# Substitutions in a nanobody directed at a Campylobacterales DUF1330 protein

The target is a DUF1330 domain-containing protein from Campylobacterales: MEKYTVVIEGTFNDNKMQSEEFAQYSKRSNANGEAHGGIVKNKFMIEGNLTQSNTPHFVILIEFPSKDAAKKAFSSEEYLSIIYLRDIIFKDVKILLPK

The starting nanobody, numbered sequentially along its chain: QVQLVESGGGLVQAGGSLRLSCAASESILKFLLMGWFRQAPGPEREFVATIGRKGGSTYYRNSVKGRFTISRDNAKNTVYLQMNNMKPEDTAVYYCAAFRRRRKDDGRPTDYWGQGTQVTVSS

In silico complex, binder last:
């Protein structure tokens, strides 16, 4: 099977990067991703945007053993159980499936 | 259509205990998880504790771990929050919430909230 990378980008709600909600989301989402074979390849905190358009605060690349594994990771019961934390901490978040 | 009704709030002295109840108008087995949240004077509602549908999956805010216990009684469609060794910083309006698993967009909300119950801890 060909490995598959998911692109995650988003922005925080004010003061949520240091919140306990983010700490718990991070811990549980990382454990869930690892349980599905996910490996963080890159994590970028974004300083700026050269085109002056909307700029995310972060971009994360996570490699999975397959596209199916990636889809399962983000639809698992454990992941669904932390979406309420995701909604508290992020103003915007996209989990993108490249071609 | 889902209604959640909190009860058991009130005034308690520091070090004391209260038990909150959240009665649901439907079977709580239908929800992915239920939980308690609180809002002190200030801008933001914060997570306190959640309990999963399958029984043993409980999560707590660090500041309440060891002092608070979330539990569920499926036959009574009720979730409880037992609050022990209470501190003035626990003073807040406590909200019950229920989160359903989204299967298809059917026009129903994905989360449901109670009206809140005031908890005040005096020193």
């Amino acid at each position: 099977m060909e490995k598959y990378t998911v692109v995650i980008e988003g922005t925080f709600n004010d003061n949520k990067m240091q919140s306990e909600e983010f700490a718990q989301y991070s811990k549980r989402s990382n454990a869930n991703g690892e349980a599905h074979g996910g490996i963080v390849k890159n994590k970028f905190m974004i300083e700026g945007n050269l085109t002056q358009s909307n700029t995310p605060h972060f971009v994360i690349l996570i490699e999975f053993p397959s596209k199916d594994a990636a889809k399962k990771a983000f639809s698992s019961e454990e992941y669904l159980s932390i979406i309420y934390l995701r909604d508290i901490i992020f103003k915007d978040v996209k989990i993108l499936l490249p071609k | 259509q889902v209604q959640l009704v909190e009860s058991g709030g009130g005034l308690v002295q520091a070090g004391g205990s209260l038990r909150l109840s959240c009665a649901a108008s439907e079977s709580i087995l239908k929800f992915l998880l239920m939980g308690w949240f609180r809002q002190a004077p200030g801008p933001e509602r914060e997570f306190v504790a959640t309990i999963g549908r399958k029984g043993g999956s409980t999560y707590y805010r660090n500041s309440v771990k060891g002092r608070f216990t979330i539990s569920r009684d499926n036959a009574k469609n009720t979730v409880y929050l037992q609050m022990n060794n209470m501190k003035p910083e626990d003073t807040a309006v406590y909200y019950c919430a229920a989160f359903r698993r989204r299967r298809k967009d059917d026009g129903r909300p994905t989360d449901y909230w109670g009206q809140g119950t005031q908890v005040t801890v005096s020193s």

All structures and effects on binding described here are computed predictions, not measurements.

1. The first variant carries D106P in CDR3, replacing an aspartate that has no consistent contact with the target. The substitution is computed to be favorable, and this variant becomes the current lead. The proline only grazes target L80 and I83, but binder P109 now rests on target I83 and binder L33 on target S81, while a backbone hydrogen bond from binder F47 to target E21 disappears. Proline restricts the backbone, so it may help by positioning the loop.

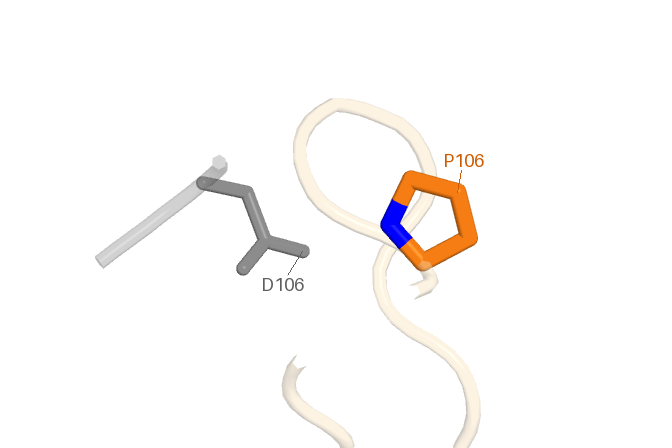
D106P, with the old side chain in gray and the new one in orange; target residues, blue in other close-ups, are too distant to be drawn. Dashes in these pictures mark polar contacts in a single prediction; the text follows the consensus of the predictions, so the two can differ.

2. R108S shortens a nearby CDR3 arginine that also lacks a stable partner on the target. The result is a large predicted loss, so R108 stays. Serine finds no partner either, and binder P109 leaves target I83. The arginine may support the loop's placement, though direct contacts do not explain so large an effect.

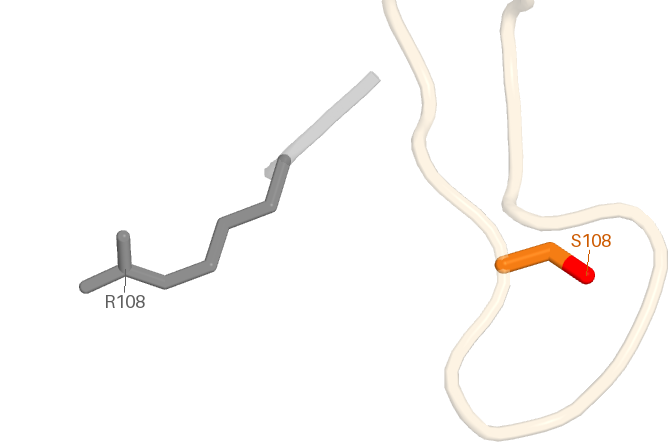
R108S, with no target residue near enough to be drawn.

3. L32F/T50I changes a CDR1 leucine lying against target E77, L80 and S81, and a CDR2 threonine touching target Y84. The pair is predicted to be severely damaging and is dropped. The variant cannot be placed reliably on the target. Larger side chains may crowd the interface, but neither substitution can be singled out.

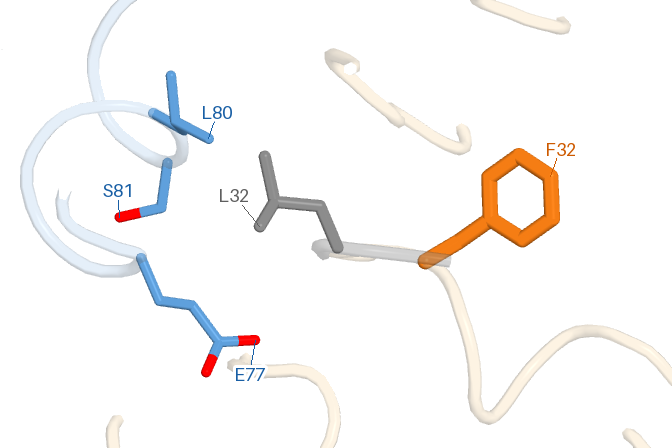
L32F overlaid on the earlier design's pose, with target E77, L80 and S81.

4. L33G removes the CDR1 side chain that contacts target S81 and Y84. This variant is predicted to bind far more weakly than the current lead, which keeps L33. No dependable binding geometry emerges. Glycine probably gives up useful nonpolar contact with the target helix, and it may also loosen the loop.

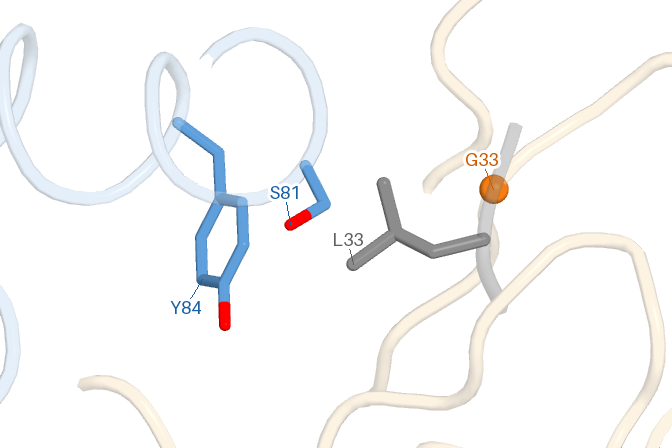
L33G beside target S81 and Y84.

5. L32R/T50D puts charges in place of the leucine on target E77, L80 and S81 and the threonine on target Y84. The combination is computed to be strongly unfavorable and is not kept. Binder R32 forms a salt bridge with target E77 and still touches L80 and S81, while binder D50 pairs with target R28 and hydrogen-bonds to Y84. However, binder R61 loses its salt bridges to target E20 and E21. The new pairs may not repay that loss plus the cost of stripping water from the added charges.

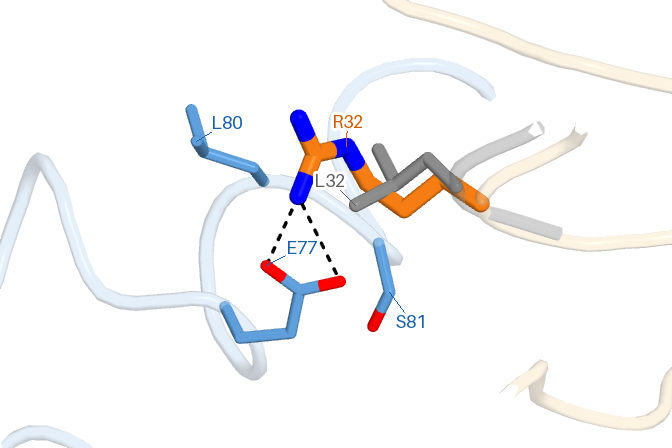
L32R with target E77, L80 and S81.

6. L33Y exchanges the leucine on target S81 and Y84 for an aromatic residue. A large predicted loss follows, leaving the lead unchanged. Tyrosine touches the same target residues, so the contacts alone offer no explanation. A flat ring with a polar tip may fit here less well than a branched aliphatic chain.

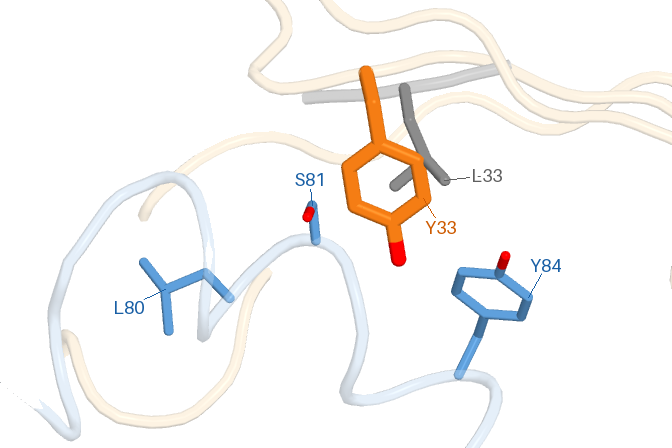
L33Y with target L80, S81 and Y84.

7. L32Y/Y59Q alters the leucine against target E77, L80 and S81 together with a CDR2 tyrosine lying on target R28. Binding is predicted to be much weaker, and both substitutions are discarded. The modelled complex is too uncertain for contacts to be read. Extra bulk at binder position 32 could be responsible, as could the loss of a ring against the target arginine.

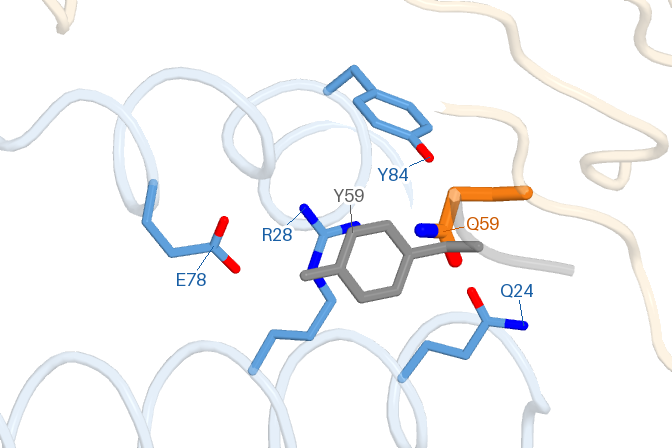
Y59Q with target Q24, R28, E78 and Y84.

8. L32W/F99D replaces the same CDR1 leucine and a CDR3 phenylalanine that rests against target Y84. This pair is predicted to be highly damaging, so the lead stands. Binder W32 keeps target L80 and S81 but not E77, and D99 makes no lasting contact. Binder R101 and P109 also come away from target L80 and I83, respectively. Reduced nonpolar contact is a plausible cause, although the two substitutions cannot be separated.

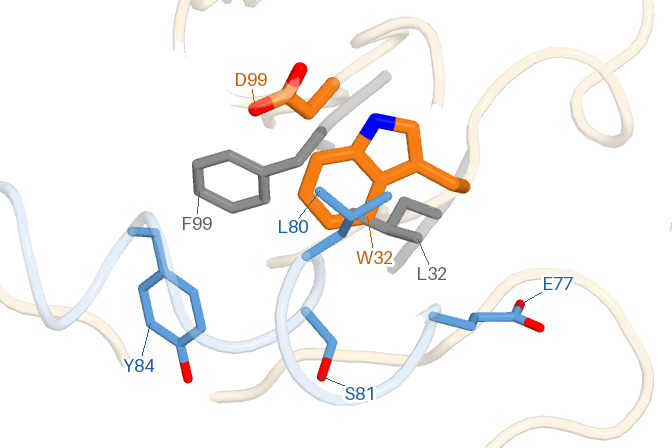
L32W/F99D with target E77, L80, S81 and Y84.

9. L33D introduces an acid where leucine meets target S81 and Y84. It is computed to be very unfavorable and is set aside. Aspartate touches only S81, and the nanobody shifts. Some contacts form, including a hydrogen bond from binder T50 to target Y84, but binder L32 loses target E77 and L80. Taken with glycine and tyrosine, this suggests that position 33 needs both leucine's shape and its hydrophobicity.

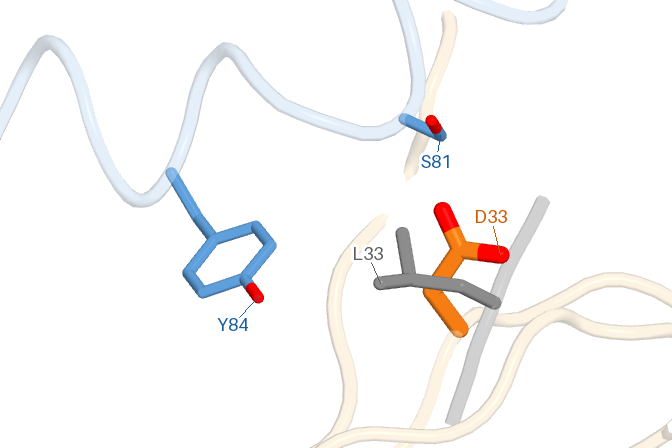
L33D near target S81 and Y84.

10. Y59R swaps the tyrosine on target R28 for an arginine. The variant is predicted to bind more weakly, and Y59 is retained. Binder R59 still lies against target R28, bringing two positive charges together. Binder E44 loses its salt bridge to target K16, and binder E46 approaches the similarly charged target E21. These changes probably outweigh a new salt bridge between binder R108 and target D87.

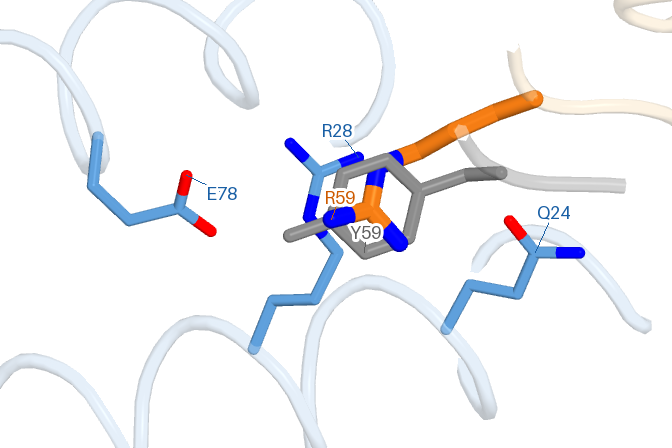
Y59R with target Q24, R28 and E78.

11. G107F adds a side chain to a CDR3 glycine whose backbone hydrogen-bonds to target R86. It gives a large predicted gain, making D106P/G107F the current lead. In place of that hydrogen bond, the phenylalanine settles against target K71, F74 and S75, while binder F47 loses contact with target Q24. The ring probably helps by burying additional surface, since both an aromatic residue and the hydrocarbon stem of a lysine make suitable neighbors.

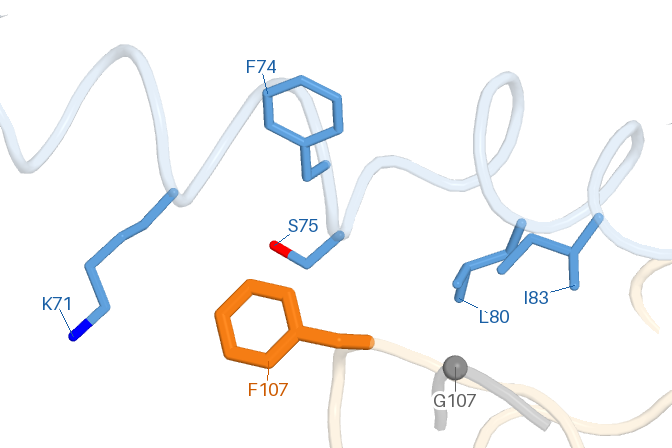
G107F with target K71, F74, S75, L80 and I83.

12. R101W replaces a CDR3 arginine that, in the current lead, touches target L80 and hydrogen-bonds to the backbone of target S75. The substitution is computed to be strongly unfavorable and is not carried forward. Tryptophan preserves the L80 contact but not the hydrogen bond, and contacts around target E20 and Q24 rearrange. Arginine seems suited here because it combines a nonpolar stem with a far-reaching hydrogen-bond donor.

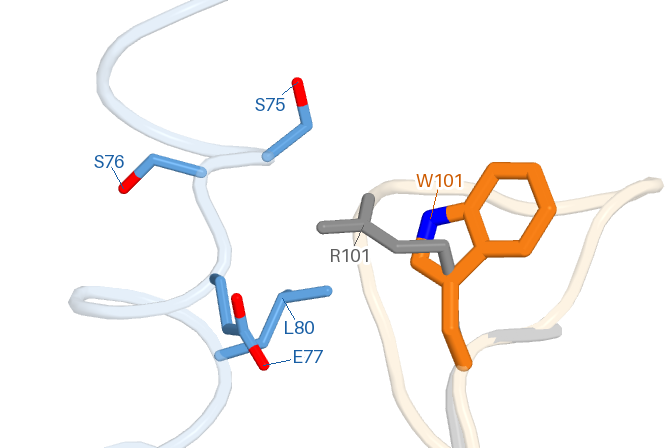
R101W with target S75, S76, E77 and L80.

13. F107K substitutes lysine for the ring on target K71, F74 and S75. This is a predicted loss, so the lead keeps F107. The lysine leaves that patch and only brushes target I83 and R86. Its charge is probably a poor match for a region containing target K71 and R86, and the result supports a role for the ring's packing.

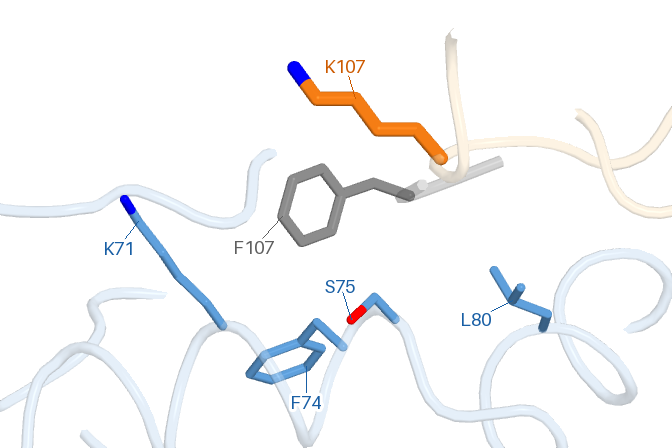
F107K with target K71, F74, S75 and L80.

14. R101N/P106H changes the arginine on target S75 and L80, and the proline that now lightly contacts target F74, S75 and L80. Together they are predicted to be damaging, and neither is adopted. Binder N101 touches target L80 without bonding to S75, and H106 only skims those two residues. The missing hydrogen bond echoes R101W, but losing proline's rigidity may also contribute.

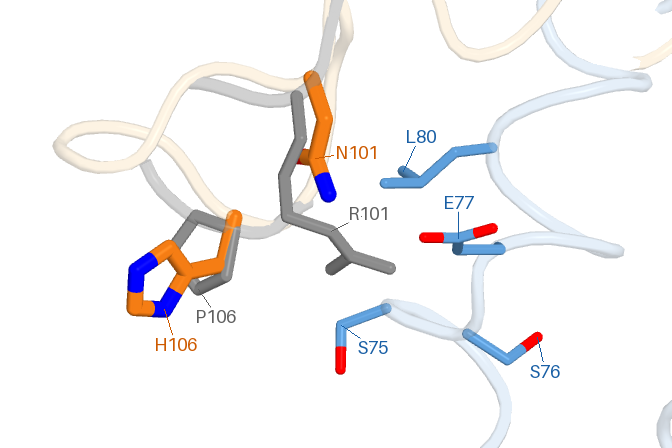
R101N/P106H with target S75, S76, E77 and L80.

15. T50D/R108F replaces the threonine on target Y84 and an arginine that now pairs with target D87 while lying near the positively charged target R86. The variant is predicted to bind much more weakly and is dropped. Binder D50 again bonds to target R28 and Y84, but F108 gives up the salt bridge and scarcely reaches R86. Binder R101 loses its bond to target S75, and binder F107 leaves target K71. A disturbed CDR3 would be consistent with R108S, although the cost of burying D50 could matter too.

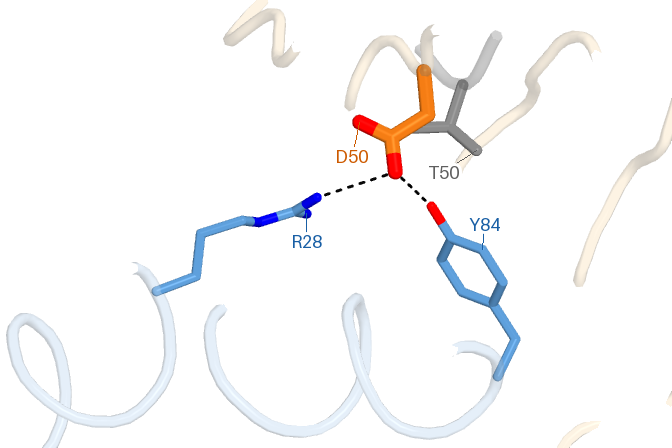
T50D with target R28 and Y84.

16. G52P/P109V alters a CDR2 glycine with no persistent target contact and the CDR3 proline on target I83. The pair is predicted to be advantageous, and both substitutions join the lead. Binder V109 contacts target L80 as well as I83, while P52 still has no regular partner. Target Q24 trades its contact with binder Y59 for a backbone hydrogen bond with Y60. Valine may cover the nonpolar patch better and proline may stiffen CDR2, but neither is tested alone.

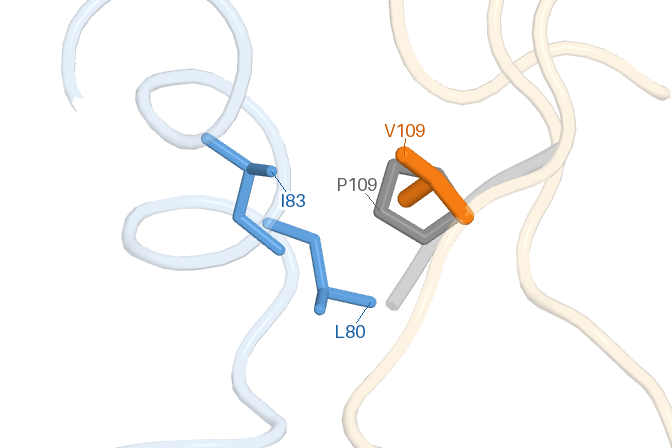
P109V with target L80 and I83.

The best design overall is G52P/D106P/G107F/P109V, with a confidently modelled interface and far tighter predicted binding than the starting nanobody: QVQLVESGGGLVQAGGSLRLSCAASESILKFLLMGWFRQAPGPEREFVATIPRKGGSTYYRNSVKGRFTISRDNAKNTVYLQMNNMKPEDTAVYYCAAFRRRRKDPFRVTDYWGQGTQVTVSS

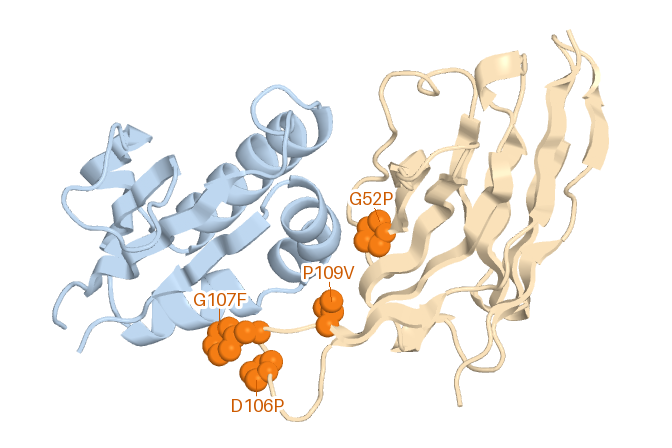
The final complex, with the target in pale blue, the binder in pale orange and the side chains that differ from the start as orange spheres.

For this target, the predictions favor close-fitting, mostly nonpolar coverage of the helical surface formed by L80, S81, I83 and Y84. Binder L33, F37, F47, T50 and F99 surround target Y84, while binder L32 and V109 cover the adjoining residues. An aromatic ring at binder position 107 extends the interface to target K71, F74 and S75 and provides the largest predicted gain. Proline at 106 appears to help through loop shape.

Around this core, the favored design keeps binder R101 bonded to the backbone of target S75, binder Y59 against target R28, and arginine at binder position 108. It also retains salt bridges from binder E44 to target K16, R53 to target E77, and R61 to target E20 and E21, though these binder positions are never varied.

The predictions disfavor a tiny, aromatic or acidic residue at binder position 33, a positive charge at 59 or 107, and replacement of R101 or R108. Variants with aromatic or charged residues at 32, or with isoleucine or aspartate at 50, also fare poorly, although each contains a second substitution. Even a new salt bridge can accompany a predicted loss, so it should be weighed against the contacts given up elsewhere.